User: The target is SsrA-binding protein from candidate phyla bacteria, possibly just one domain of it: MPVIAENRKAYHEYFVEEELEAGIKLLGHEVKACKTQGASLVGSHVRVFKDEAYVLGMKIPVFAKAGNVTSYDQERTRKLLMRRGEINTIIGALSRKGFTAVPLKLYTDRDLIKIKIGIVRGKKEYDKREELKKREQLREIQREAKG

The starting design is an 80-residue minibinder: GREERIQRELARLMREMKAIIREFDRTQVASEELVERFLAVVSGAARAAKQSENAPEAFEPLFAAMDELSERMAEAERRQ

Co-folded model of the target and the binder:
């Protein structure tokens, strides 16, 4: 199964608790771009809106030519095609602290474009708390140092 | 600079989000056009947040508004 894109950063940042395979609703030129040019999953994640799952921040480049893509958003929000039970699994996971859902891999399976979604948990939550502490300390210093 | 640009984009997205909320409040219908506007805000927010080095907190009100409207639209559809 040819891989179009892989989210290697996600494997470094997260423990993968569960994986779900989904379809993805793409425009015709996006399908062609995925199969010939690739895509990027960097910085992308999954959210649920109106009881449907979407991938945010995934980038699909403009396919070859076609001047009619001047208004095309390469990072447009895209609907995931998955069963209701799988969407409910994502909803449940996203309600838990420390969990999120991210695309792990975009690939072709018998000419169909599929996406693997990971329900993941952060490896270094303490780094986020230390960052917030540093920012708060800096704000206090800046307030006292105004002169 | 980059941070000024991100702050201006956040403000624009918040204004559009408020406009979408007002339209939904008026009609109580999540029309296709309204959902498209909503998803465009989602796209812009995701892009801007990706560009913001230190400030997921600055986007929290926008993401909260997105989540709240999303739930309201889902509830409205379940009542039909």
């Amino acid at each position: 199964m040819p891989v179009i894109a892989e989210n290697r950063k996600a494997y470094h940042e997260y423990f993968v608790e569960e994986e779900l395979e989904a379809g993805i609703k793409l425009l015709g030129h996006e399908v062609k771009a995925c199969k010939t040019q690739g895509a990027s999953l960097v910085g992308s994640h999954v959210r649920v809106f109106k009881d449907e799952a979407y991938v945010l921040g995934m980038k699909i480049p403009v396919f070859a030519k076609a001047g009619n893509v001047t208004s095309y958003d390469q990072e447009r929000t895209r609907k995931l095609l998955m069963r209701r039970g799988e969407i409910n699994t994502i909803i449940g996971a996203l309600s838990r602290k420390g969990f999120t859902a991210v695309p792990l891999k975009l690939y072709t399976d018998r000419d169909l474009i599929k996406i693997k979604i990971g329900i993941v948990r952060g490896k270094k939550e303490y780094d986020k708390r230390e960052e917030l502490k540093k920012r708060e300390q800096l704000r206090e210093i800046q307030r006292e140092a105004k002169g | 600079g980059r941070e000024e640009r991100i702050q201006r984009e956040l403000a624009r997205l918040m204004r559009e989000m408020k406009a979408i909320i007002r339209e939904f409040d008026r009609t109580q219908v999540a029309s296709e056009e309204l959902v498209e506007r909503f998803l465009a805000v989602v796209s812009g927010a995701a892009r801007a947040a990706k560009q913001s080095e230190n400030a997921p907190e600055a986007f929290e009100p926008l993401f909260a508004a997105m989540d709240e409207l999303s739930e309201r639209m889902a509830e409205a559809e379940r009542r039909q």

How does it sit on the target?

Reply: All structures and binding changes here are computed predictions, not observations. The binder lays its second and third helices across target strands and their adjoining loops. Binder Phe38, Leu39, Val42 and Met66 cover a hydrophobic patch formed by target Phe49, Tyr54 and Leu56, and binder Ser43 hydrogen bonds to target Thr77. Binder Arg47, Lys50, Asp67, Glu77 and Arg78 form salt bridges with target Asp73, Glu75, Arg47, Lys50 and Asp51, respectively.

User: What's the binding verdict on R47K in the first trial?

Reply: Unfavorable: predicted binding is weaker. In the second helix, binder Arg47 pairs with target Asp73 and rests against Glu75, whereas lysine only grazes them. The charge is the same, so arginine's reach and broad guanidinium group probably matter.

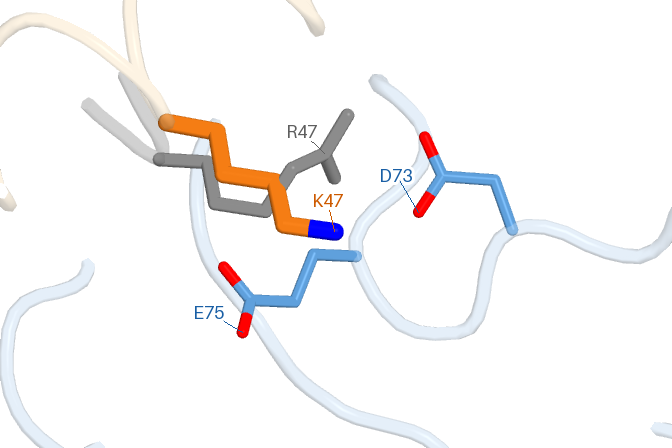
R47K near target Asp73 and Glu75, with the old side chain gray, the new one orange and target residues blue. Dashes in these pictures mark polar contacts in a single prediction; only those that persist from model to model count as bonds in the text.

User: Does F38I with F63T improve binding?

Reply: No, predicted binding is far worse, and the variant has no reliable placement. Binder Phe38 lies against target Phe49, while Phe63, in the third helix, just brushes target Arg47. Losing the aromatic pairing may hurt, but either change could be responsible.

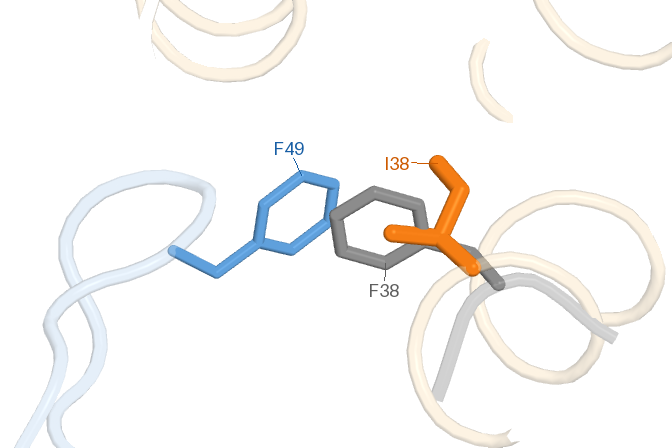
F38I beside target Phe49.

User: Would R47H count as affinity-maturing?

Reply: No, it sharply erodes predicted affinity, leaving no trustworthy pose. Histidine is short and mostly uncharged, so it probably cannot replace the binder arginine's bridge to target Asp73.

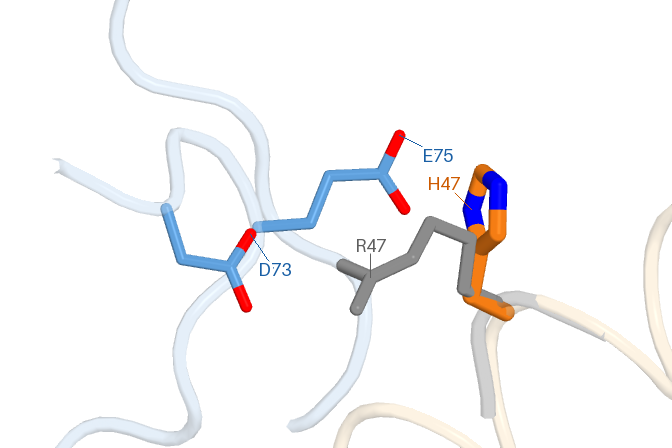
R47H overlaid on the earlier pose, with target Asp73 and Glu75.

User: Is P56K with F63Q an improvement over the working design?

Reply: Yes, a predicted improvement, and both changes carry forward. The contacts don't explain it: binder position 56 has no lasting contact before or after, Gln63 grazes target Arg47 as phenylalanine does, and binder Glu77 stops packing against target Lys50. Removing proline might steady the third helix, but neither change is isolated.

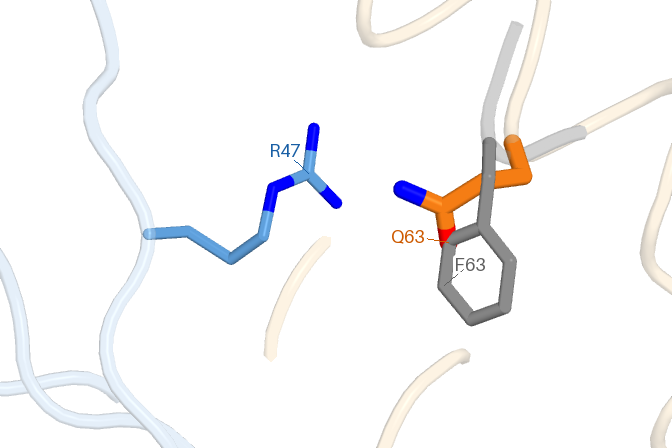
F63Q beside target Arg47.

User: Describe how F38Y with L39W binds compared with the working design.

Reply: It is predicted to bind far more weakly, with no dependable pose. Binder Phe38 and Leu39 sit against target Phe49 and Tyr54. Both replacements are larger, so one or both may crowd that patch.

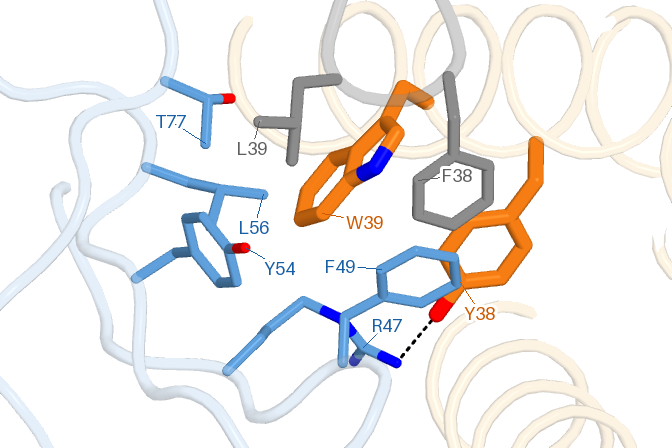
F38Y and L39W near target Phe49, Tyr54 and Leu56.

User: If the binder carried G1S, would binding get stronger?

Reply: No, it is expected to stay about the same, so glycine remains. Neither residue at the binder's N-terminal tip keeps contact with the target.

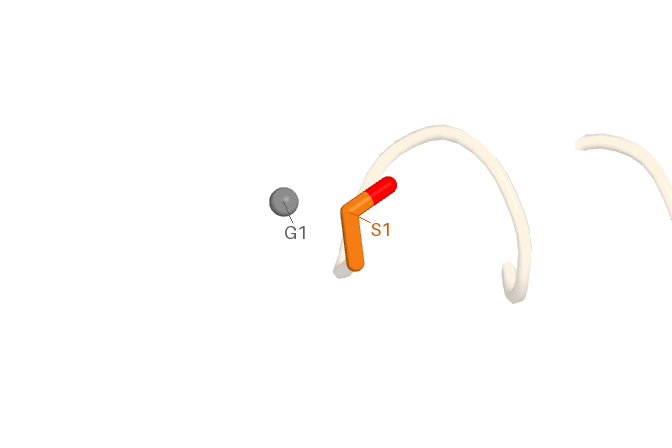
G1S, with no target residue close enough to draw.

User: What's the verdict on Q63L?

Reply: Unfavorable: modelled binding weakens. Binder Gln63 lightly touches target Arg47, and leucine holds no regular contact. Perhaps it reaches less well, though so faint a contact explains little.

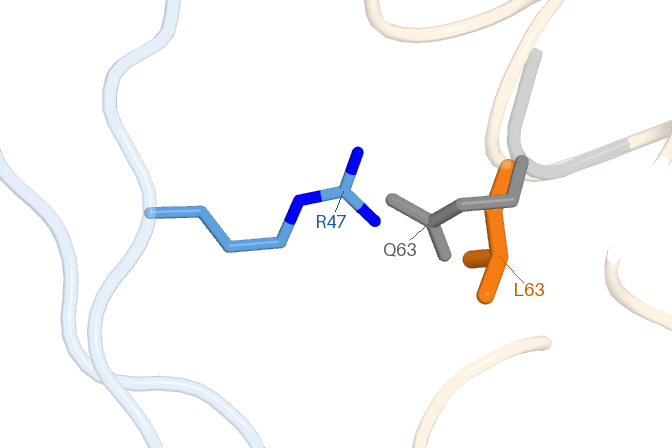
Q63L near target Arg47, with the old binder overlaid on the new pose.

User: Does L39F with E77R improve binding?

Reply: No, it makes predicted binding much worse, and the placement becomes uncertain. Phenylalanine adds bulk where binder Leu39 meets target Tyr54. In the third helix, arginine replaces Glu77's salt bridge to target Lys50 with a potential repulsion. Either could account for the result.

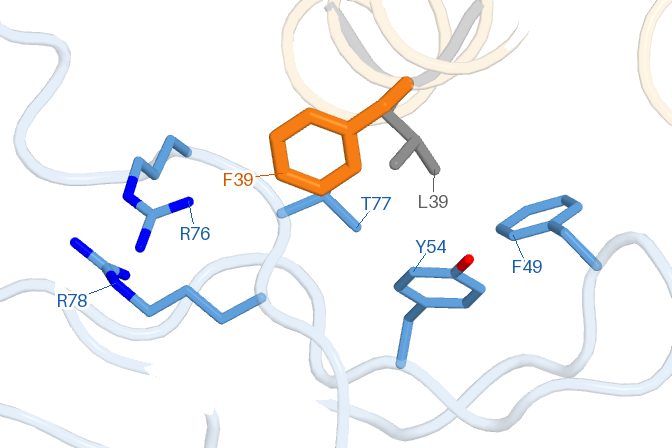
L39F overlaid on the earlier pose, near target Phe49, Tyr54 and Thr77.

User: Would A45Y be an affinity-maturing change?

Reply: Yes, predicted affinity rises greatly, and Tyr45 joins the working design. Neither alanine nor tyrosine at this second-helix position keeps a target contact. Elsewhere, binder Leu39, Arg47 and Lys50 gain packing on target Phe49, Glu75 and Gly57, respectively. Binder Ala30 and Val35 leave target Lys50, and Val42 leaves target Phe49. The benefit seems indirect, perhaps through how the helices settle.

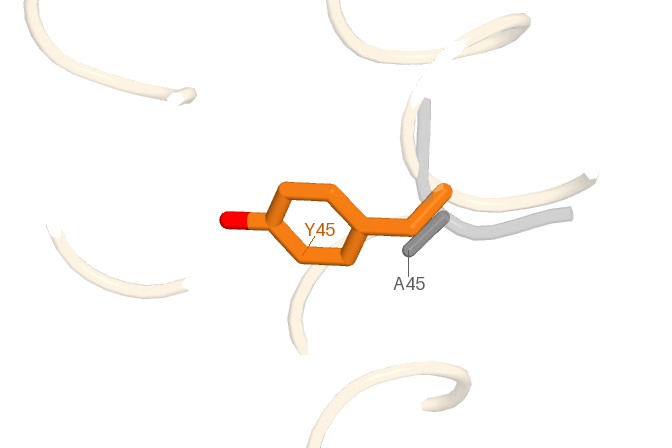
A45Y, with no target residue close enough to draw.

User: Is V42Y an improvement over the working design?

Reply: No, it's a large predicted step backward, without a credible pose. Binder Val42 fits against target Leu56 in the middle of the interface, where there is probably no room for tyrosine.

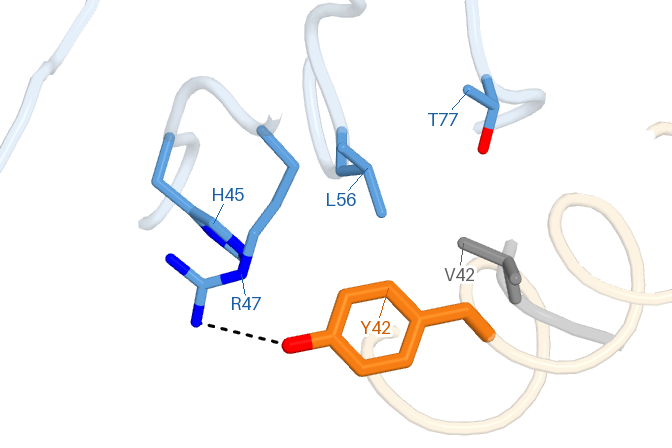
V42Y among target His45, Arg47, Leu56 and Thr77.

User: How does F59L with Q63F bind by comparison?

Reply: More weakly, as modelled. In the working design's third helix, Phe59 lies against target His45 and Arg47, and leucine loses both contacts. Binder Phe63 keeps glutamine's packing on target Arg47 but loses its hydrogen bond to the target Val48 backbone. The pose shifts, undoing the contacts gained with A45Y. This trial alone cannot separate the two changes.

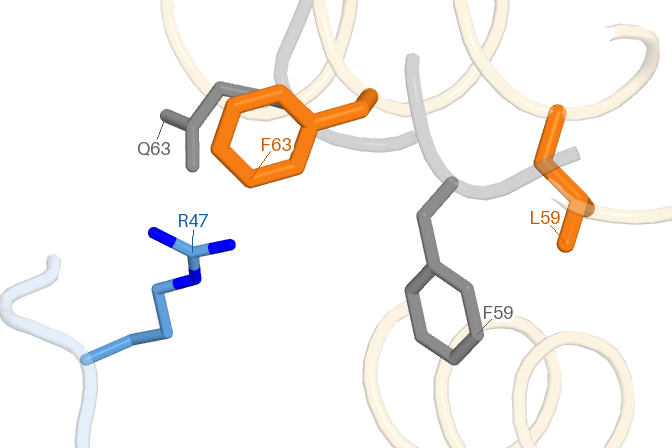
F59L and Q63F near target Arg47, with the old binder overlaid on the new pose.

User: With S43E, would binding get stronger?

Reply: No, it is predicted to weaken instead. Like serine, binder Glu43 packs against target Arg76 and hydrogen bonds to Thr77, but it brings a negative charge close to target Asp73. That repulsion plausibly outweighs a new salt bridge between binder Arg47 and target Glu75.

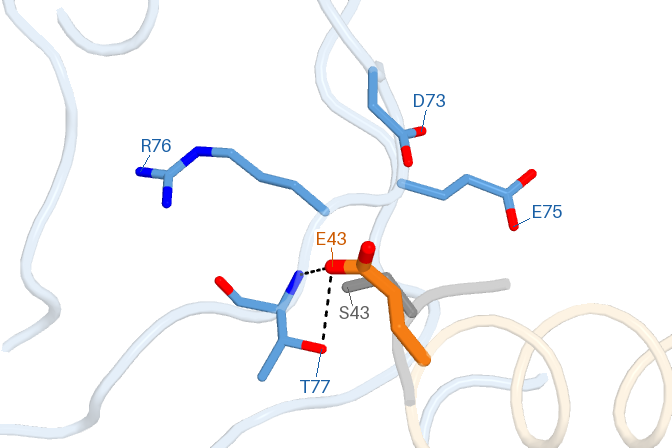
S43E beside target Asp73, Glu75, Arg76 and Thr77.

User: What's the verdict on K56R with F59Q?

Reply: Unfavorable: weaker computed binding. Binder Arg56 rests on target Tyr14, as lysine does. Binder Gln59 keeps contact with target His45 and gains hydrogen bonds to it and target Arg47, but gives up phenylalanine's packing on that arginine. Binder Lys50 also loses packing on target Gly57. The missing ring may be the cost, though K56R could contribute.

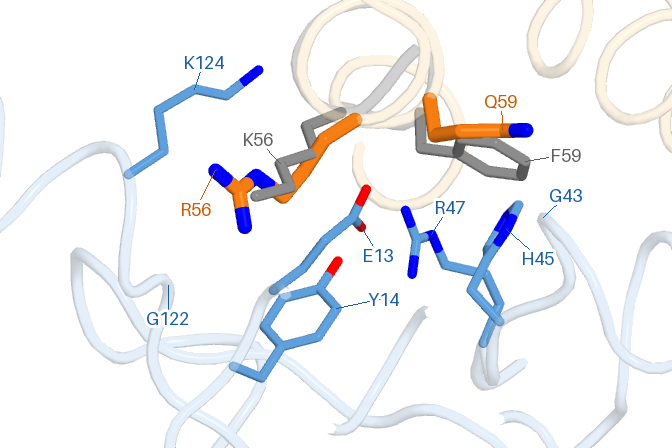
K56R and F59Q near target Tyr14, His45 and Arg47.

User: Does K50L improve binding?

Reply: No, it makes predicted binding far worse. From the second helix, binder Lys50 lies against target Gly43 and Gly57, hydrogen bonds to the Gly57 backbone and pairs with Glu75. Leucine keeps only the packing, which suggests the charged tip is what counts. Binder Ser43 also trades a bond to target Thr77 for bonds to Asp73 and Glu75.

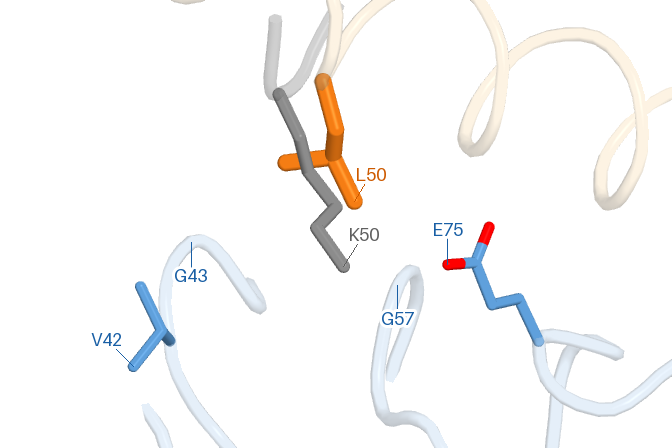
K50L beside target Gly43, Gly57 and Glu75.

User: Would M66F with D67Y mature affinity?

Reply: No, predicted affinity erodes badly. In the third helix, Phe66 keeps methionine's contacts with target Arg47 and Phe49 and adds Val48, while Tyr67 loses aspartate's faint touch on Val48. Binder Leu39 comes off target Phe49. Extra bulk or the lost negative charge could be responsible.

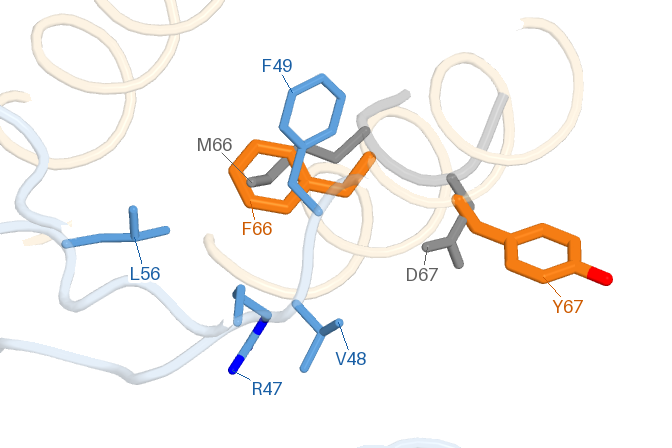
M66F and D67Y near target Arg47, Val48, Phe49 and Leu56.

User: Is Q63F alone an improvement over the working design?

Reply: Yes, a predicted improvement, and it is kept. Binder Phe63 gives up the hydrogen bond to target Val48 but packs against His45 as well as Arg47, flat groups that suit a ring. Binder Asp67 regains its bridge to target Arg47 and Ser70 meets target Phe49. Binder Met66 moves from target Arg47 to Leu56, which binder Ala46 and Leu62 leave. This points to F59L as the liability in the earlier pairing.

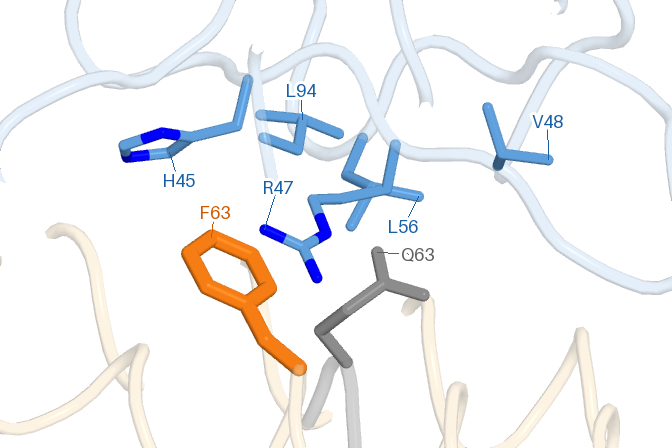
Q63F near target His45, Arg47 and Val48.

User: Describe how L39K with A46M binds by comparison.

Reply: Far more weakly in the prediction, with no convincing placement. Lysine puts a charge where binder Leu39 covers target Phe49 and Tyr54. Methionine adds bulk where binder Ala46 skims target Leu56 and Gly57. Either might disrupt the fit.

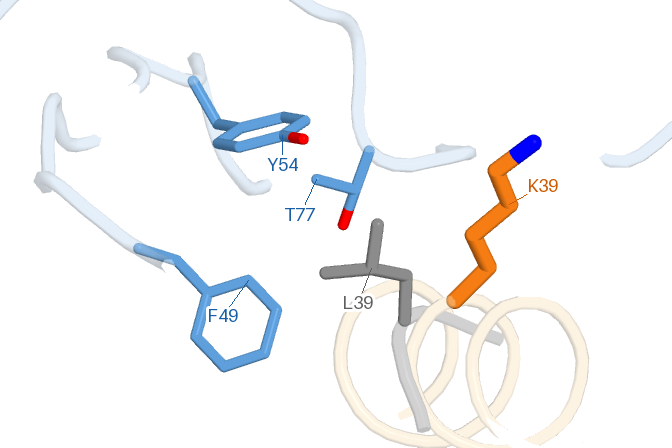
L39K overlaid on the earlier pose, near target Phe49, Tyr54 and Thr77.

User: If the binder carried M14R, would binding get stronger?

Reply: No, it is expected to weaken greatly. Neither residue at this first-helix position holds a target contact. Binder Leu39 leaves target Phe49, while Val35 and Met73 reach it. Arginine may disturb the binder's own packing, but the contacts offer no clear explanation.

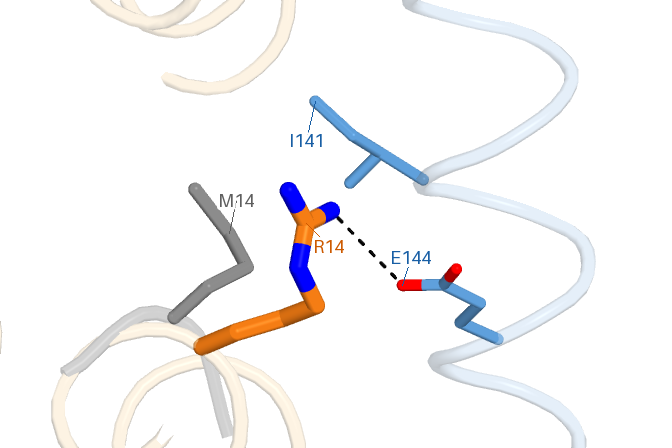
M14R near target Ile141 and Glu144, with the old binder overlaid on the new pose.

User: Which design comes out best overall?

Reply: The one carrying A45Y and P56K, with position 63 back to its original phenylalanine. It has a confidently modelled interface and is predicted to bind far better than the start. Its sequence is: GREERIQRELARLMREMKAIIREFDRTQVASEELVERFLAVVSGYARAAKQSENAKEAFEPLFAAMDELSERMAEAERRQ

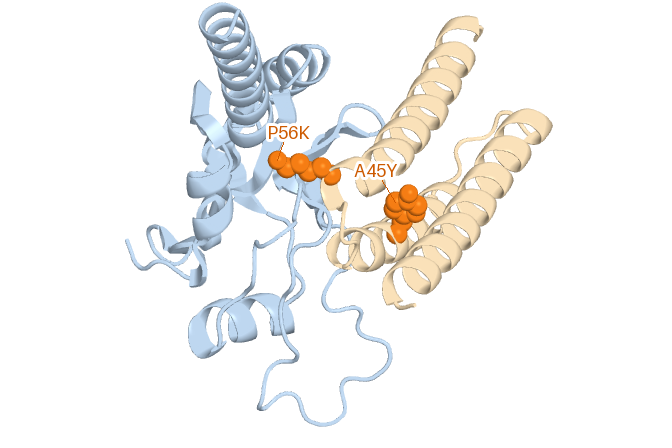
The final complex, with the target pale blue, the binder pale orange and side chains that differ from the start as orange spheres.

User: What does this target want from a binder?

Reply: The predictions favor a close hydrophobic fit over target Phe49, Tyr54 and Leu56, supplied by binder Phe38, Leu39, Val42 and Met66. Tyrosine at 42 fares badly. So does every variant altering 38, 39 or 66, although each includes another change.

Beside target Asp73 and Glu75, they favor long, positive binder side chains: arginine at 47 rather than lysine or histidine, and lysine at 50 rather than leucine. Nearby, binder Ser43 bonds to target Thr77 without the repulsion an acid seems to bring.

Around target His45 and Arg47, they favor phenylalanine at binder positions 59 and 63, with Asp67 pairing with the arginine. Binder Lys56 rests on target Tyr14, though its own contribution is never isolated. Away from direct contact, tyrosine is favored at binder position 45 and methionine over arginine at 14.

The changes to avoid, by these predictions, are extra bulk in the central patch, negative charge near target Asp73, and loss of the binder's salt bridges to the acidic loop.